Mutating a minibinder against a Corynebacterium VapC toxin

The target is a Corynebacterium VapC family toxin from a type II toxin-antitoxin system: MIIADTNVISEVMKPTPDKQVLQWWHRTTAETVAITAMTLSELHAGIMLLPDGHRRDSLAKALHTSLQNQVVIPFDAQAAFQFGVVVSRRRQLGKPISTVDAQIAATCRAYSATCATGNIKDFSDTGVTLLNPREE

The starting design is a 65-residue minibinder: MIEDMTAEELFDRLQRALDADLPELEPIKGPLRFSLAYQREDYRETGDREAVVEFFEAVKEVLRQ

Computed backbone of the complex, before any changes:
């Protein structure tokens, strides 16, 4: 299983996505690429912060439609017991990790999943196997 | 052929492909539905047909893989 971080799925959802990332997503097959509920909330919050109007409403509807067949992994108790491990490891190394990235990494640990990210440093030393779509 | 198509014709062609049950699109179908909506909204505000062409060409290139 591969879990894409927020930046990877955001890239393929742009109006002009990076071709290397789009090609990677296409050949990796949708059945094996998941996102977390944390990533979904970041995507949705980004749209809801847009001004009221046709654009915001259209993109909110499109997000819902685009994710109907997307595997979205909840942040469950199994992942919660990995969260403290991730945060503790990064703090001990003087490399604090954001709450959202720690929750993504914890979910990856709980499911023995590879994290696809363009920002390897954001997830280093979390005990998660990392993959950069731009280098594949 | 793409040179002769309006932005709306390009949007309609991609929308029909995404609405069809095409196995070659299935891996990227979800993200592409959003990208298409995003590009439509950008085009509504800018009229930038060239950006629409670039998006269509990017999708077409990926599908040749």
């Amino acid at each position: 299983m591969i879990i894409a971080d927020t930046n990877v799925i955001s890239e393929v959802m742009k109006p002009t996505p990076d071709k290397q990332v789009l090609q990677w997503w296409h050949r990796t097959t949708a059945e094996t690429v998941a996102i977390t509920a944390m990533t979904l909330s970041e995507l949705h919050a980004g749209i809801m912060l847009l001004p009221d109007g046709h654009r915001r409403d259209s993109l909110a509807k499109a997000l819902h439609t685009s994710l109907q067949n997307q595997v979205v992994i909840p942040f469950d108790a199994q992942a919660a017991f990995q969260f403290g491990v991730v945060v503790s490891r990064r703090r001990q190394l003087g490399k604090p990790i954001s709450t959202v990235d720690a929750q993504i990494a914890a979910t990856c640990r709980a499911y023995s999943a590879t994290c696809a990210t363009g920002n390897i440093k954001d997830f280093s030393d979390t005990g998660v196997t990392l993959l950069n779509p731009r280098e594949e | 052929m793409i040179e002769d198509m309006t932005a709306e014709e390009l949007f309609d062609r991609l929308q029909r492909a995404l609405d069809a049950d095409l196995p070659e699109l299935e891996p990227i179908k979800g993200p592409l539905r959003f990208s298409l909506a995003y590009q439509r909204e950008d085009y509504r505000e800018t009229g930038d047909r060239e950006a629409v062409v670039e998006f269509f060409e990017a999708v077409k290139e990926v599908l040749r893989q």

The site is a largely helical surface of the toxin. On the binder's second helix, P27, I28 and P31 lie around target W25, F34 sits among target M13, I47, L59, A62 and L63, and D42 and E45 form salt bridges with target R55. The binder's third helix runs past target P15, K19, L22 and H26. All structures and changes in binding here are computational predictions, unconfirmed by experiment. Mutations always refer to the binder.

The first step combines D42A, E45P and L63K, and the model finds binding far less likely. No reliable placement emerges. Both acids paired with target R55 are gone, proline probably strains the second helix, and a charged lysine replaces the leucine against target H26. The starting design stays.

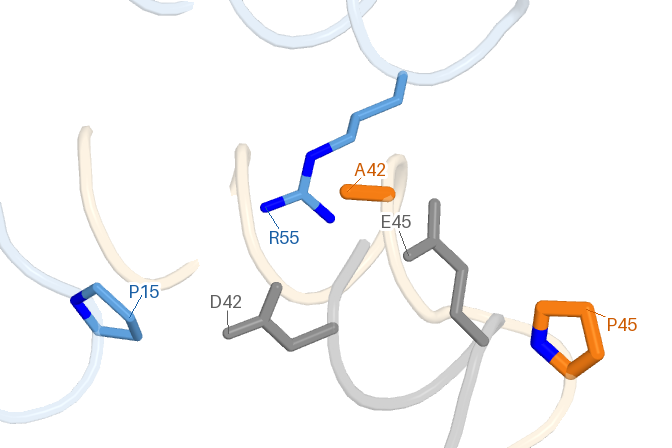
D42A and E45P overlaid on the earlier pose near target P15 and R55, with old side chains gray, new ones orange and target residues blue. These views use one predicted model apiece and draw its polar contacts as dashes; the discussion ignores those that don't recur across predictions.

Next, G30Y, F34W and Y38F are expected to reduce affinity sharply, again with no dependable pose. Tryptophan may be too large for the hydrophobic patch F34 occupies, and tyrosine adds bulk where glycine only grazed target S66. Y38F removes a hydroxyl from the ring lying by target P15 and L59.

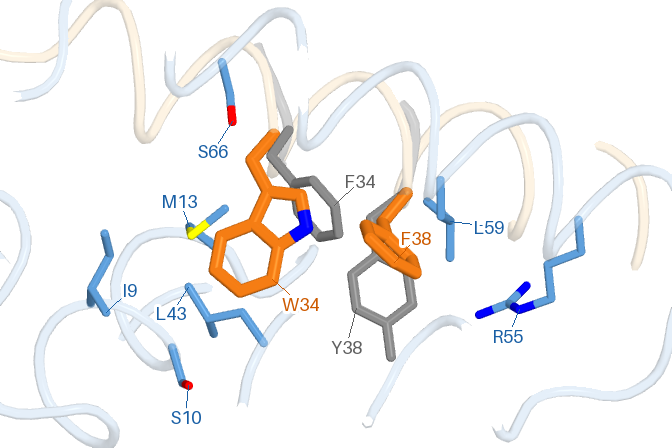
F34W and Y38F overlaid on the earlier pose, with target M13, R55 and L59.

With F34I, Q39Y and D42L, binding is much less likely by the model, which cannot settle on a complex. Isoleucine stays hydrophobic but lacks phenylalanine's reach and flat face. The other mutations replace the glutamine hydrogen-bonded to the backbone of target P15 and an acid paired with target R55.

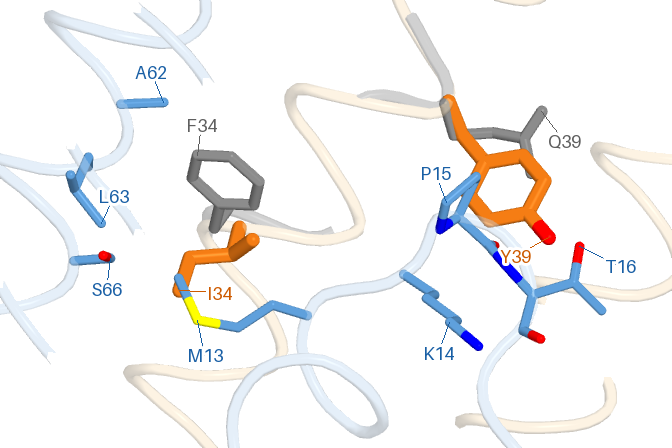
F34I and Q39Y overlaid on the earlier pose, with target M13, P15 and L63.

The step to P27K, F55Y and E61D is expected to enhance affinity greatly. K27 keeps proline's backbone hydrogen bond to target W25 and adds bonds to the backbone of target T28 and A30, plausibly because a long, flexible amine can reach that loop's carbonyls. Y55 extends the ring's contact from target P15 to P17, and binder K29 and R33 now meet target N69. Against this, the shorter D61 loses the salt bridge to target K19, and binder S35 loses its hydrogen bonds to the target backbone. The mutations share the credit, and this becomes the best design so far.

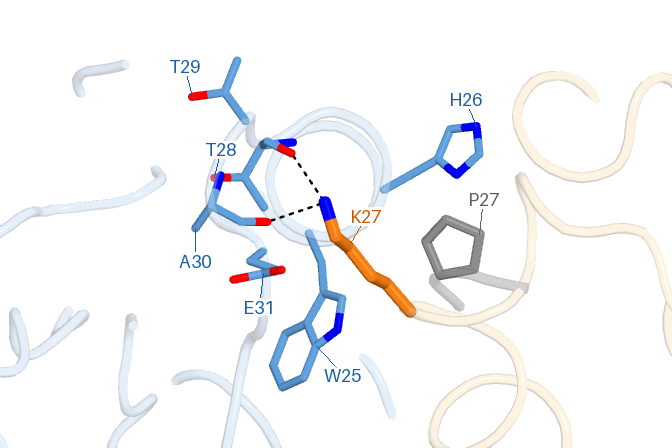
P27K beside target W25, T28 and A30.

On that background, L25Y, Y55T and E57P bring a large drop in predicted affinity. Y25 gains contact with target H26, but the small T55 no longer covers target P15 and P17, and proline probably disturbs the third helix. Binder K27 also lets go of target T28.

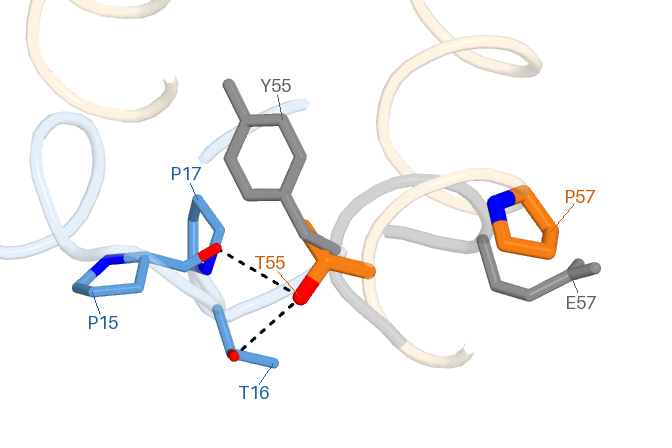
Y55T and E57P with target P15, T16 and P17.

K27M, I28S and V59L make binding far less likely in the model. Methionine has no amine, and the hydrogen bonds to target T28 and A30 disappear. S28 bonds to target W25 through its backbone but gives up isoleucine's nonpolar contact with target L22, W25 and H26. L59, though larger than valine, only brushes target L22.

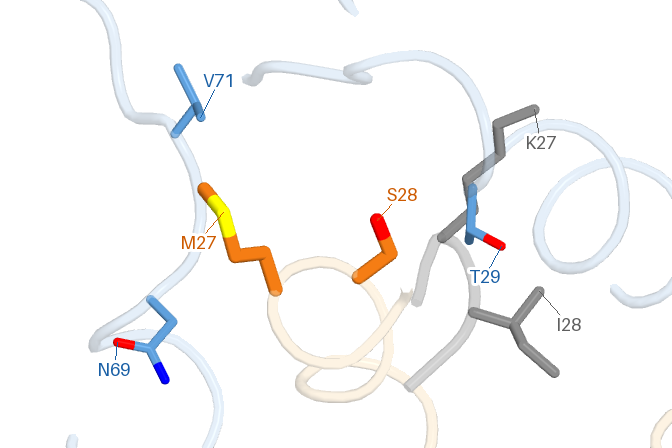
K27M and I28S near target T29, N69 and V71, with the old binder overlaid on the new pose.

For K27D, I28D and Q39Y, the expectation is greatly reduced affinity. The binder docks differently, with D27 near target S98 and V100 and close to the like charge of target E42. D28 finds no lasting partner, and Y39 moves to target R55. Acids seem poorly suited to replacing a hydrogen-bond donor and a hydrophobic side chain around target W25.

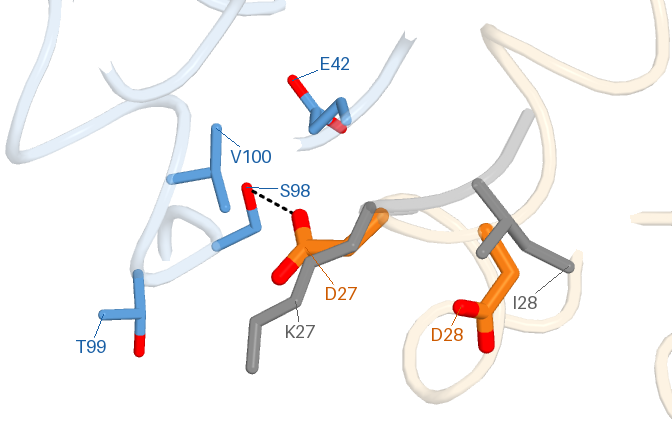
K27D and I28D near target E42, S98 and V100, with the old binder overlaid on the new pose.

The combination I28M, L32R and D42W is much less likely to bind, by the model, and yields no trustworthy complex. Arginine brings charge where leucine lay against target L22, tryptophan cannot form a salt bridge with target R55, and methionine changes the shape presented to target W25.

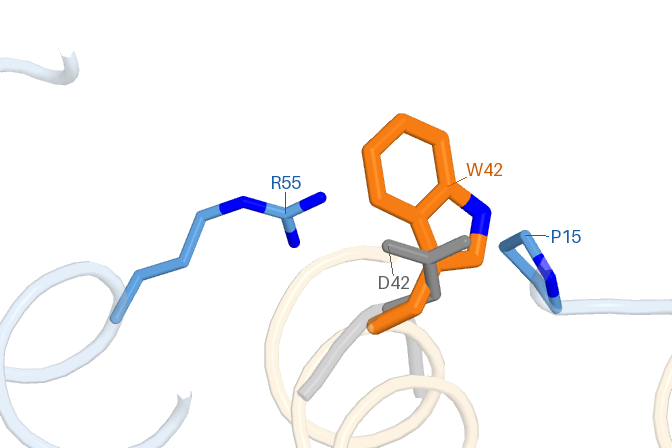
D42W overlaid on the earlier pose, with target P15 and R55.

E24Q, P31N and E41Y are expected to reduce affinity severely, and the docking is uncertain. Asparagine puts a polar group where proline fitted against target V12 and W25. Tyrosine replaces the carboxylate that hydrogen-bonded to target H54 and S58. E24 bonded to target H26 through its backbone, which glutamine could also do.

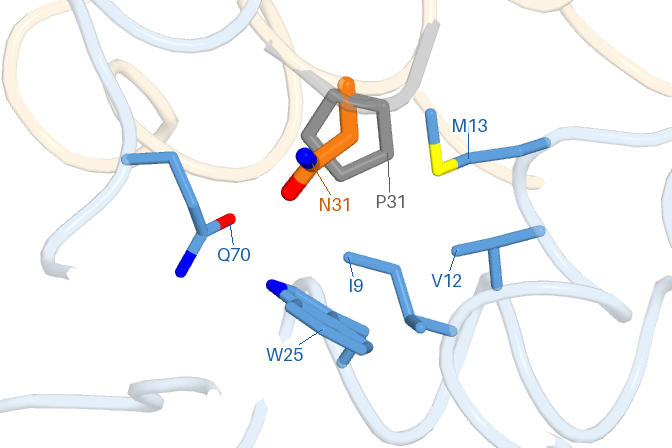
P31N overlaid on the earlier pose, with target V12, M13 and W25.

After A37S, E41H and R44E, predicted affinity falls steeply. The binder shifts, with H41 leaving target H54 and S58 for K14, P15 and T16, and S37 just reaching target K14. E44 loses arginine's hold on target H54. The original polar pair may help set the helix's position.

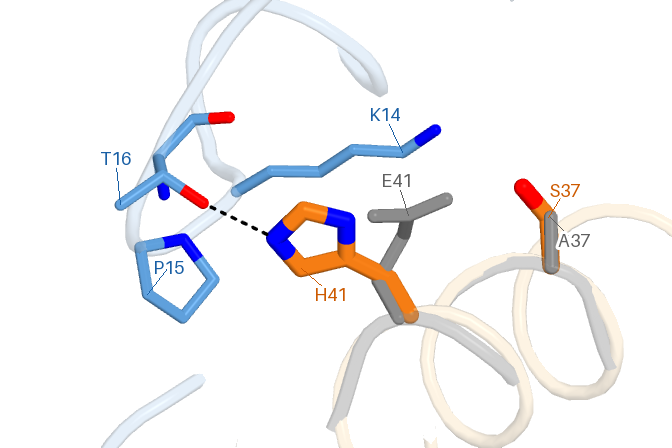
E41H and A37S near target K14, P15 and T16, with the old binder overlaid on the new pose.

I28V, Y38A and A58V are expected to enhance affinity. V28 remains a branched hydrophobe against target W25 and H26, though it no longer reaches L22. A38 keeps only target P15 from tyrosine's broad footprint, while V58 rests on target P17 and K19, which alanine merely skimmed. That closer fit may contribute, but with so much contact lost, the interface does not fully explain the gain. This is now the best design so far.

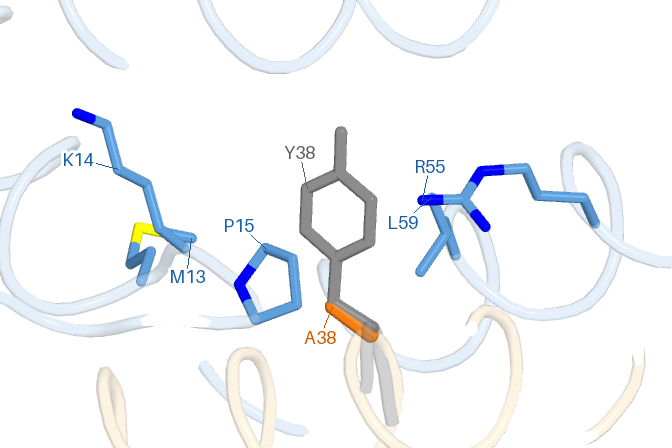
Y38A with target K14, P15, R55 and L59.

R13A, E26R and E54R leave predicted affinity essentially unchanged. Binder positions 13 and 54 have no persistent target contact before or after. R26 gains a hydrogen bond to the backbone of target E31, while small gains and losses elsewhere may cancel. The mutations are not kept.

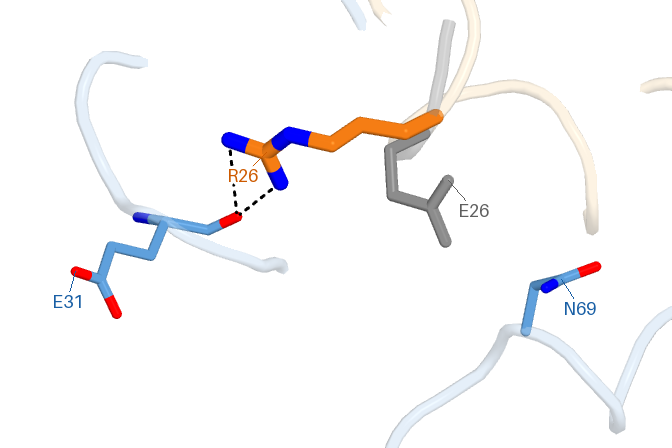
E26R with target E31 and N69.

With E24Q, R44H and D61L, the design is less likely to bind, by the model. It sits differently, and none of the new residues stays in touch with the target. Histidine loses arginine's contact with target H54, and leucine cannot make the salt bridge to target K19 that D61 forms in the best design so far.

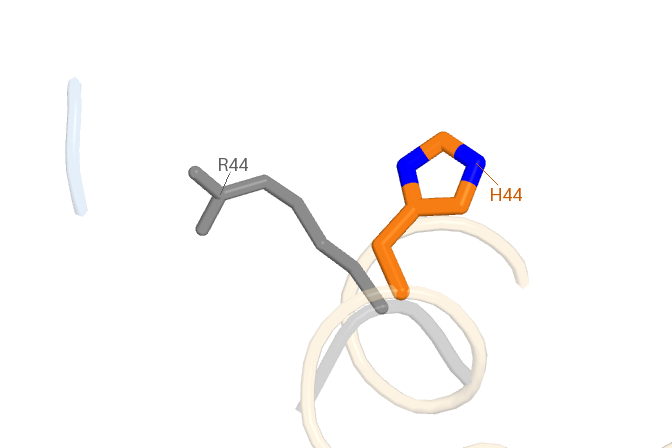
R44H, with the old binder overlaid on the new pose and no target residue near enough to draw.

The step to L32D, F34Y and E57D is expected to reduce affinity heavily, leaving no convincing pose. Tyrosine would push a hydroxyl into the hydrophobic patch around target M13 and L59, and aspartate would put charge against target L22. Both look costly, whereas binder E57 was only at the fringe of target K19.

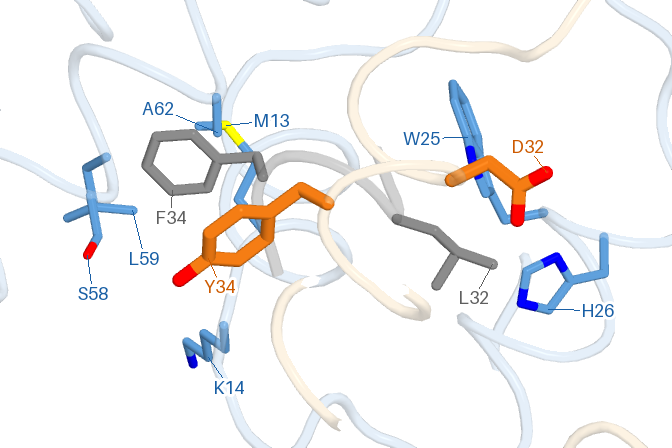
F34Y and L32D with target M13, W25, L59 and A62.

K27L, P31I and Q39L make binding far less likely by the model, which again finds no secure placement. Leucine lacks the amine that K27 offers the target loop, and isoleucine may crowd target V12 and W25 where the compact proline fitted. L39 replaces a glutamine resting on target P15.

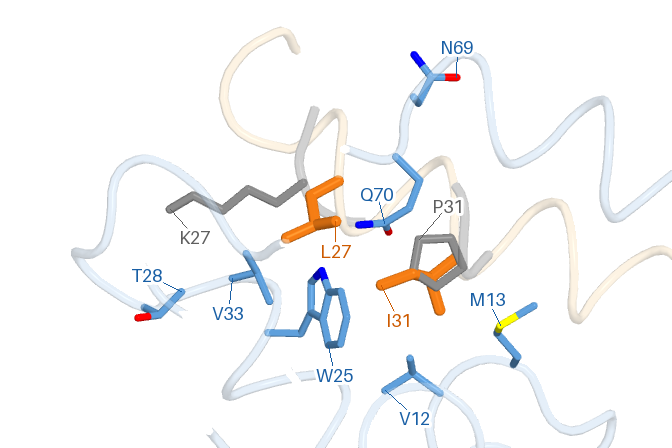
P31I and K27L overlaid on the earlier pose, with target V12, W25 and T28.

For A38Y, Q39R and D61E, expected affinity is about the same. Y38 regains target L59, R39 hydrogen-bonds to target T16 and the P15 backbone, and E61 keeps the salt bridge to target K19. Binder V58 and V59, however, lose target P17 and L22. Restoring tyrosine has no evident net cost here, which cautions against crediting Y38A for the earlier gain. The best design so far stands.

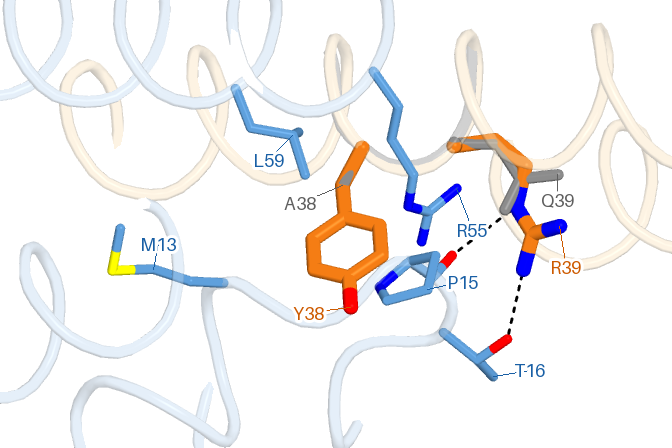
A38Y and Q39R with target P15, T16 and L59.

K27P, A38Y and D42A are expected to reduce affinity. Proline keeps the backbone bond to target W25 but loses those to T28 and A30, and alanine gives up the salt bridge to target R55. Y38 spreads over target K14, P15 and L59. Since tyrosine was tolerated in the previous step, the lost polar contacts are the likelier cause.

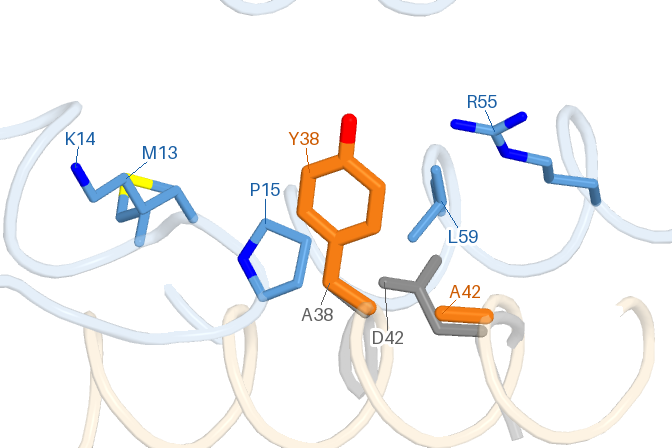
A38Y and D42A with target P15, R55 and L59.

D42Y, E45V and V62Y give a design much less likely to bind, by the model. Neither Y42 nor V45 holds on to the target, so target R55 loses both acids. Y62 touches the same target L22 and H26 as valine did, so the missing charges are the more plausible explanation.

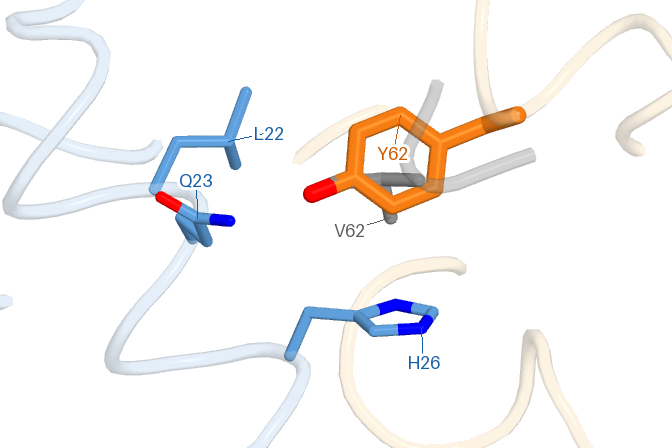
V62Y with target L22, Q23 and H26.

The best design overall carries P27K, I28V, Y38A, F55Y, A58V and E61D. It has a confidently modelled interface and is expected to bind far more tightly than the start.

Its sequence is: MIEDMTAEELFDRLQRALDADLPELEKVKGPLRFSLAAQREDYRETGDREAVVEYFEVVKDVLRQ

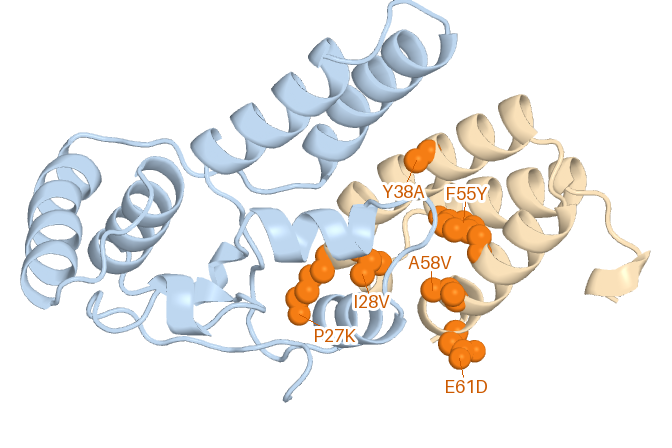
The final complex, with the target pale blue, the binder pale orange and side chains that differ from the start as orange spheres.

The predictions favor a binder with a closely fitted hydrophobic middle and polar contacts at either end, though every mutation was tested in company, so individual roles are inferred. In the middle, they favor F34 against target M13, I47, L59, A62 and L63, a compact P31 and a branched hydrophobe at 28 against target W25, and L32 against target L22. At one end they favor K27 donating hydrogen bonds to the backbone of target T28 and A30. At the other they favor acids at 42 and 45 for target R55, with E41 and R44 around target H54.

On the third helix, the favored residues are an aromatic at 55 and valine at 58 near target P17, and an acid at 61 facing target K19. Binder positions 13, 26, 38 and 54 appear more forgiving. The predictions argue against resizing F34 or giving it a hydroxyl, putting polar or charged groups at 28, 31 or 32, removing the acids that meet target R55, and introducing new prolines into the helices.